Mutants of a minibinder against a TetR-like C-terminal domain-containing protein

The target is a TetR-like C-terminal domain-containing protein from Bacillales.

Target sequence: MLTTFSNSKSAKHILLCEEHIEVLRTLCESASELGFIEATLTWTEYFDRNYSFFSMMLASKGAPYFRNRFLNFLLDEFRHEVNVTAGINLGLNEEVIISFVASAYAGVVEWWFKNERPVTYQVLAEQLGTLLERNFKKKAAILL

Starting binder sequence: PELSEEEQKAERDRRNNAQLERYVAGLIQAILEEGERNGTLEEAREEAAEAQAALEYVASRRYG

Here is the predicted structure of the unmutated complex.
């Protein structure tokens, strides 16, 4: 538990950032059989519930670390969850597509935080999930 | 054959730990430099030590 460390801002940011990323990973595992909108909803609900922390992190000295860590998390999750080479994407390089979608997704989430939640987390999930549905297929949920 | 799921997790953990180590090293340097400029070096050393302890805690959880 993170409460075993002092009230240092730097230590709390590091520990909380890593704990939040781990919760997101667990939510993605739980949502692996859901469609893109429902899976995204678990993320945006979590972001909304923890808005103060993520908004503060993105405004702090820790922002570059958080952005890069979150991007790496999205790259890993999209590699597991998204069939990026099927359909209209046939013949495109998988890593190019994964990098594109992870970066776009991360950018929209950051935009949402920086603009003080200009739409609800439900609307955000619907919009991001719809963009994913229009362009990609989910992989089957086979392994934990 | 591709990496197993366990091997993929281990590689992600190593990559994430290395990234965190680089970030914390830079953060510690910045904390100490700010402490010197502001005459608050003792507080800066405490904060740096706690950042290092947080790094070690996160790293041990990934491999323990």
């Amino acid at each position: 538990m993170l409460t075993t460390f002092s009230n240092s801002k730097s230590a709390k940011h590091i520990l909380l950032c890593e704990e939040h990323i781990e919760v997101l990973r667990t939510l993605c595992e739980s949502a692996s059989e859901l469609g893109f909108i429902e899976a995204t909803l678990t993320w945006t609900e979590y972001f909304d519930r923890n808005y103060s922390f993520f908004s503060m992190m993105l405004a702090s000295k820790g922002a570059p670390y958080f952005r890069n860590r979150f991007l790496n998390f999205l790259l890993d999750e999209f590699r597991h969850e998204v069939n990026v080479t099927a359909g209209i994407n046939l013949g495109l390089n998988e890593e190019v597509i994964i990098s594109f979608v992870a970066s776009a997704y991360a950018g929209v989430v950051e935009w949402w935080f920086k603009n003080e939640r200009p739409v609800t987390y439900q609307v955000l999930a619907e919009q991001l999930g719809t963009l994913l549905e229009r362009n990609f297929k989910k992989k089957a949920a086979i392994l934990l | 054959p591709e990496l197993s799921e366990e091997e993929q997790k281990a590689e992600r953990d190593r990559r994430n730990n290395a990234q965190l180590e680089r970030y914390v090293a830079g953060l510690i340097q910045a904390i100490l430099e700010e402490g010197e400029r502001n005459g608050t070096l003792e507080e800066a050393r405490e904060e740096a030590a706690e950042a290092q302890a947080a790094l070690e805690y996160v790293a041990s959880r990934r491999y323990g």

No experiment stands behind these structures or binding outcomes; all are computed predictions.

1. With glutamate 47 to arginine, alanine 51 to threonine and arginine 62 to lysine, all in helix 2, the binder's hold on the target is predicted to loosen. Neither the starting binder nor this mutant can be placed reliably on the target, so contacts cannot explain the loss. The start remains the running best.

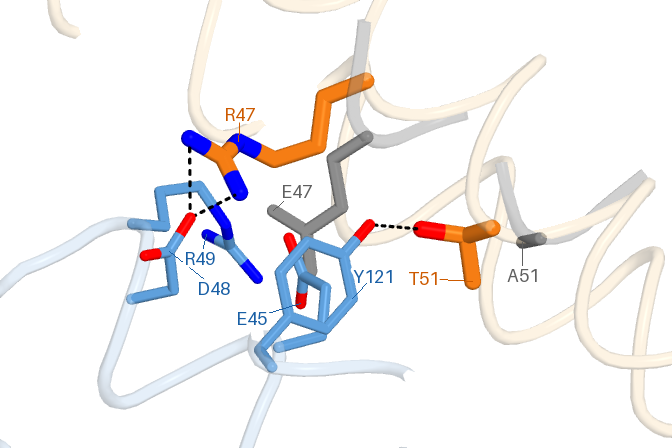
Binder glutamate 47 to arginine and alanine 51 to threonine, with the old binder overlaid on the new pose, old side chains in gray, new ones in orange, and target Glu45, Asp48, Arg49 and Tyr121 in blue. Throughout, dashed lines are the polar contacts of just the one model drawn; the discussion ignores those that don't recur across predictions.

2. The mutant with asparagine 16 to arginine and leucine 20 to phenylalanine in helix 1, plus glutamate 50 to arginine in helix 2, shows poorer predicted binding. It adds positive charge and bulk, but its position on the target is too uncertain to tie either to the result. The start is kept.

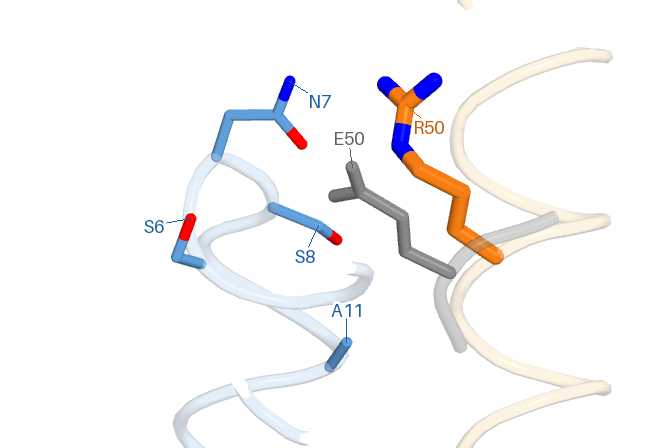
Binder glutamate 50 to arginine, with target Ser6, Asn7, Ser8 and Ala11.

3. Changing leucine 27 to lysine and glutamate 34 to glutamine, both in helix 1, is expected to leave the binder less tightly bound. A hydrophobic side chain becomes charged and an acidic one neutral, again without a dependable complex to interpret. Neither mutation is carried forward.

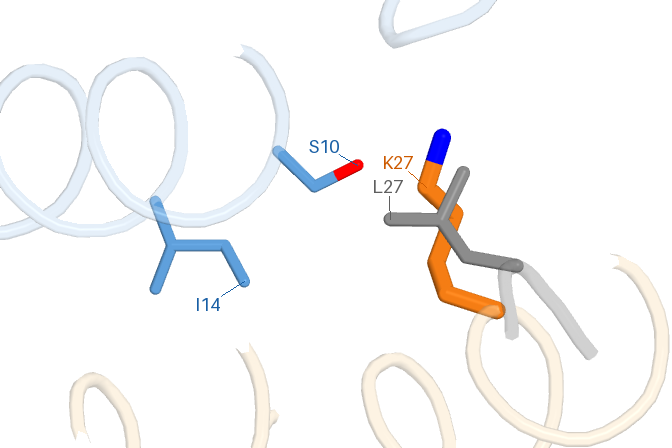
Binder leucine 27 to lysine, with target Ser10 and Ile14.

4. Predicted binding verdict for glutamate 34 to asparagine in helix 1 and tyrosine 57 to valine in helix 2: worsened. Both side chains shrink, but the binding mode is still unresolved and offers no explanation. The start remains the running best.

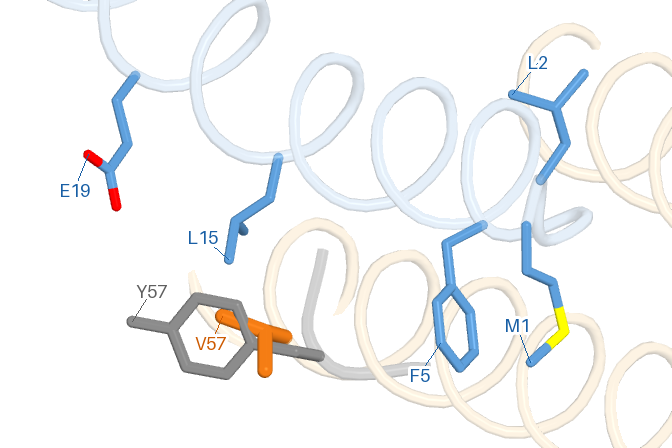
Binder tyrosine 57 to valine, with target Met1, Leu2, Phe5, Leu15 and Glu19.

5. After leucine 27 to tryptophan in helix 1, with leucine 55 to phenylalanine and arginine 62 to valine in helix 2, the modelled interface is far more stable. The binder now takes a well-defined position. Its Trp27 lies against target Ser10, His13, Ile14, Lys61, Gly62 and Tyr65, and its Phe55 also meets target Tyr65. Binder Val62 only grazes target Glu18 and Arg69. The broad indole plausibly anchors the complex by bridging separate stretches of the target, although no mutation is tested alone. This mutant becomes the running best.

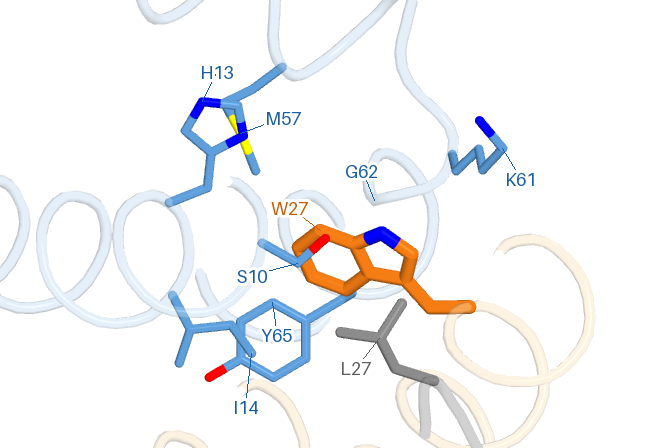
Binder leucine 27 to tryptophan, with target Ser10, His13, Ile14, Met57, Lys61, Gly62 and Tyr65.

6. The sequence containing tryptophan 27 to threonine in helix 1, and alanine 51 to histidine and alanine 53 to tyrosine in helix 2, is predicted to bind far more loosely. It no longer has a reliable placement. Threonine cannot cover the surface that the indole does, and the larger helix 2 residues may crowd the target: in the running best, Ala51 lightly touches target Ser8, Ser10, Ala11 and Ile14, while Ala53 rests on target Phe5. The mutant is dropped.

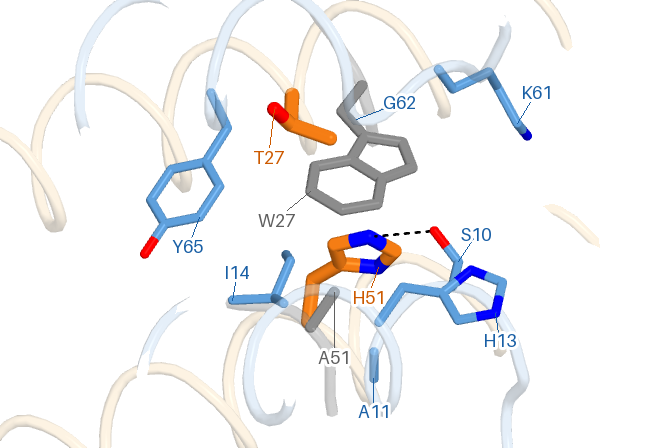
Binder tryptophan 27 to threonine and alanine 51 to histidine, with target Ser10, Ala11, His13, Ile14, Lys61 and Tyr65.

7. With glutamate 34 to aspartate in helix 1, and alanine 51 to glutamate and tyrosine 63 to alanine in helix 2, the binder's hold is predicted to loosen sharply. Its placement becomes uncertain. In the running best, Glu34 forms a salt bridge with target Lys61, and Tyr63 brushes target Arg69 and Asn72. The shorter aspartate may fall short of that lysine, and binder position 51 may lack room for a charged side chain. The running best stays mutant 5.

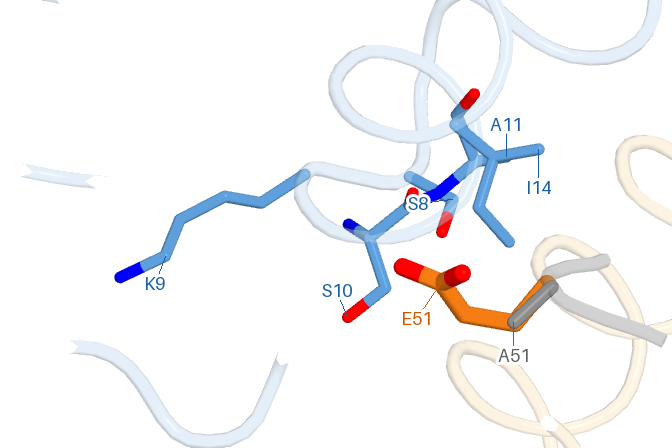
Binder alanine 51 to glutamate, overlaid on the earlier design's pose, with target Ser8, Lys9, Ser10, Ala11 and Ile14.

8. The mutant with tyrosine 23 to leucine in helix 1 and tyrosine 57 to arginine in helix 2 shows much poorer predicted binding, and no trustworthy complex. Beforehand, binder Tyr23 lies on target Pro64, Tyr65 and Asn68, and binder Tyr57 on target Leu15. Losing a flat ring against the proline or bringing a charge to the leucine could each be costly. Both tyrosines are kept.

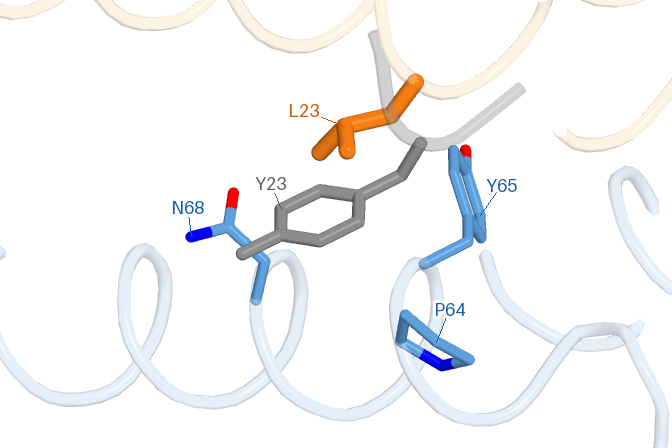
Binder tyrosine 23 to leucine, overlaid on the earlier design's pose, with target Pro64, Tyr65 and Asn68.

9. Changing leucine 20 to proline and tyrosine 23 to phenylalanine in helix 1, with tyrosine 63 to threonine in helix 2, is expected to leave the binder far less tightly bound. Binder Leu20 contacts target Tyr65, Asn68 and Arg69, whereas proline reaches only Arg69. Binder Phe23 keeps the tyrosine's partners, and Thr63 makes no lasting contact. Binder Trp27 gains target Met57, but binder Arg12 and Asn16 lose target Arg79 and Asn72, respectively. Proline lacks the backbone NH needed for helical hydrogen bonding and may distort this part of helix 1. Nothing is carried forward.

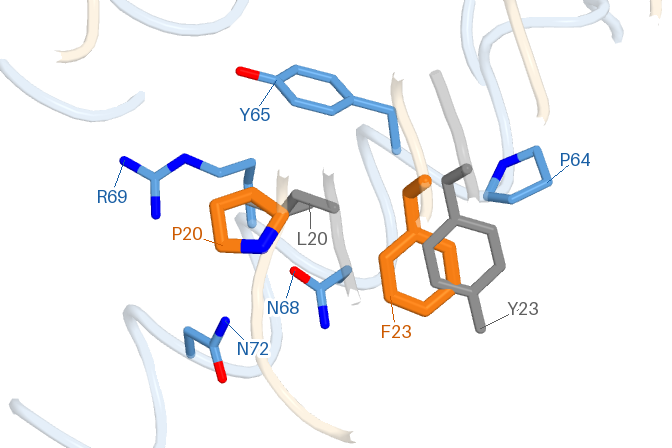
Binder leucine 20 to proline and tyrosine 23 to phenylalanine, with target Pro64, Tyr65, Asn68, Arg69 and Asn72.

10. Predicted binding verdict for arginine 12 to tyrosine in helix 1 and phenylalanine 55 to glutamine in helix 2: greatly worsened. Binder Arg12 lies against target Arg79 despite their like charges, while tyrosine only skims target Leu75, Asp76, Arg79 and Glu95. At binder position 55, packing against target Tyr65 gives way to a hydrogen bond. Removing the charge repulsion and adding that bond apparently do not repay the lost packing. The running best stays mutant 5.

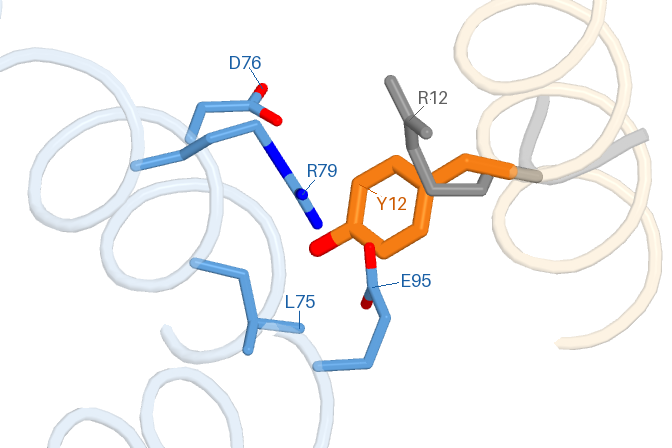
Binder arginine 12 to tyrosine, with target Leu75, Asp76, Arg79 and Glu95.

11. After leucine 20 to aspartate and isoleucine 31 to glutamate, both in helix 1, the modelled interface is more stable. Binder Asp20 still packs against target Tyr65 and Arg69 and now hydrogen-bonds to target Asn68. Binder Glu31 settles against target Lys61, where isoleucine only grazes that residue and target Ser10. Both acids have basic neighbours, so charge complementarity may help, although neither shows a salt bridge. Binder Val24 and Ala51 gain packing with target Ile14 and Ser10, respectively, while binder Glu47 loses its hydrogen bonds to that serine. Both mutations join the running best.

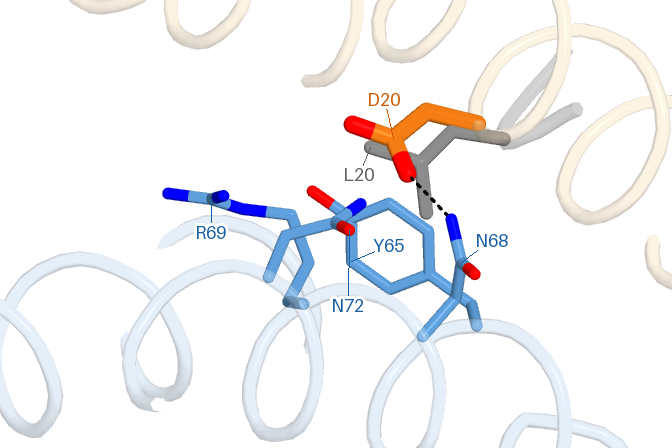
Binder leucine 20 to aspartate, with target Tyr65, Asn68, Arg69 and Asn72.

12. The sequence containing tyrosine 23 to tryptophan and glutamate 31 to tyrosine, both in helix 1, is predicted to bind far more loosely. Binder Trp23 keeps target Pro64, Tyr65 and Asn68, while position 31 trades packing against target Lys61 for a hydrogen bond to target Ser10. Binder Val24 loses target Ile14, binder Trp27 exchanges target His13 for Phe66, and binder Glu47 rearranges its hydrogen bonds around target Ser8 and Lys9. The added bulk may shift the binder out of its preferred fit. The running best stays mutant 11.

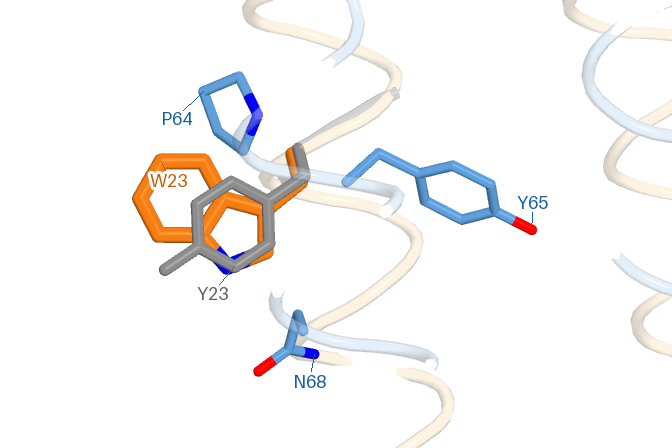
Binder tyrosine 23 to tryptophan, with target Pro64, Tyr65 and Asn68.

13. With asparagine 16 to leucine in helix 1, and glutamate 47 to leucine and alanine 54 to valine in helix 2, the binder's hold is predicted to loosen. Binder Leu16 retains target Asn72, and binder Leu47 keeps the packing and backbone hydrogen bond with target Ser8 while adding Asn7. Binder Ala54 nestles among target Phe5, Ala11, Ile14 and Leu15; valine loses Phe5, perhaps because its branched side chain fits less deeply. Binder Glu31 also loses target Lys61. A new hydrogen bond from binder Gln19 to target Asn68 and packing of binder Ala51 against target Ala11 seem not to compensate. The mutant is dropped.

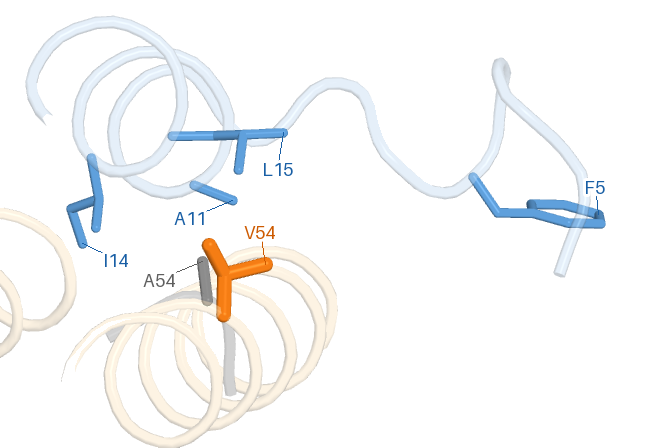
Binder alanine 54 to valine, with target Phe5, Ala11, Ile14 and Leu15.

14. The mutant with asparagine 16 to leucine and tyrosine 23 to phenylalanine in helix 1, plus tyrosine 63 to alanine in helix 2, shows much poorer predicted binding. Binder positions 16 and 23 keep their partners, and position 63 loses only a faint touch on target Arg69. Binder Asp20 even gains a salt bridge to that arginine, and binder Glu50 gains packing with target Phe5. The contacts do not explain the decline. The running best stays mutant 11.

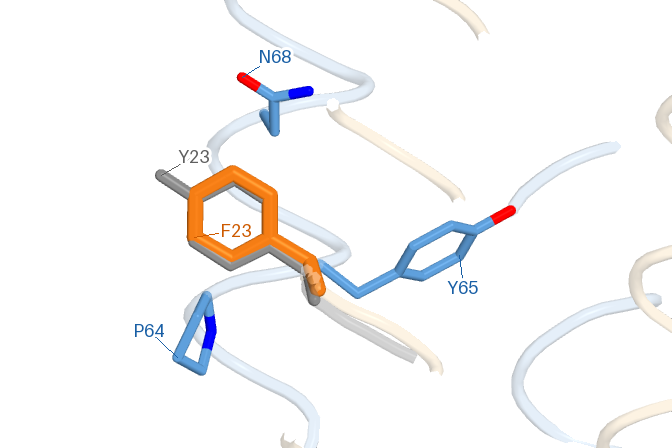
Binder tyrosine 23 to phenylalanine, with target Pro64, Tyr65 and Asn68.

15. Changing tryptophan 27 to valine in helix 1 and valine 58 to tryptophan in helix 2 is expected to leave the binder far less tightly bound. The complex is no longer well defined. Valine is probably too small for the site between target His13 and Tyr65, and tryptophan may be too large where binder Val58 meets target Ile14 and Glu18. The swap is not kept.

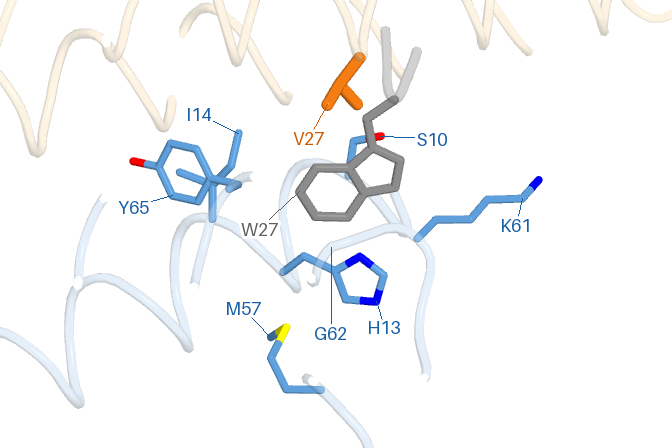
Binder tryptophan 27 to valine, with target Ser10, His13, Ile14, Met57, Lys61, Gly62 and Tyr65.

16. Predicted binding verdict for tyrosine 23 to phenylalanine in helix 1 and arginine 61 to leucine in helix 2: about steady. Either ring covers target Pro64, Tyr65 and Asn68, and neither residue at binder position 61 makes a persistent contact. The hydroxyl therefore seems dispensable, suggesting that the losses in mutants 9 and 14 arise from their other mutations. The running best is unchanged.

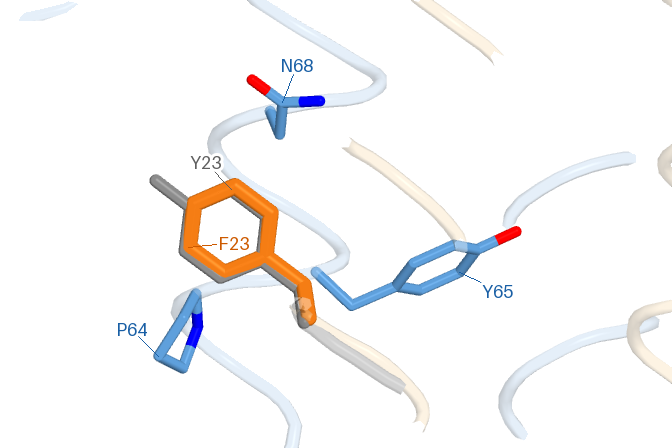
Binder tyrosine 23 to phenylalanine, shown with target Pro64, Tyr65 and Asn68.

The best design overall is mutant 11, predicted to bind far better than the start, from which it differs by Asp20, Trp27, Glu31, Phe55 and Val62.

Final binder sequence: PELSEEEQKAERDRRNNAQDERYVAGWIQAELEEGERNGTLEEAREEAAEAQAAFEYVASRVYG

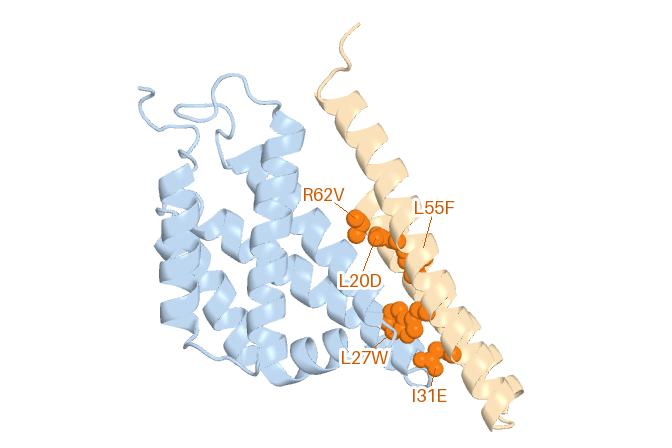
The whole final complex, with the target in pale blue, the binder in pale orange and side chains that differ from the start as orange spheres.

Because every mutant combines mutations, preferences at single positions are inferences. The predictions favor an aromatic core on the binder around target Tyr65: tryptophan at 27, reaching across to target His13 and Ile14, phenylalanine at 55, and tyrosine or phenylalanine at 23. Around it they favor acids, with binder Asp20 beside target Asn68 and Arg69, and binder Glu31 and Glu34 beside target Lys61. Along binder helix 2, they favor alanine at 51, 53 and 54 and valine at 58, close against the target stretch from Phe5 to Glu18, with binder Tyr57 covering target Met1 and Leu15.

On the binder, the predictions disfavor a small residue at 27, a polar one at 55, proline at 20, and extra bulk at 23, 31 or the small helix 2 positions. They also lean toward keeping binder Asn16 and Tyr63, since every mutant that replaces either fares worse, though their contacts do not show why.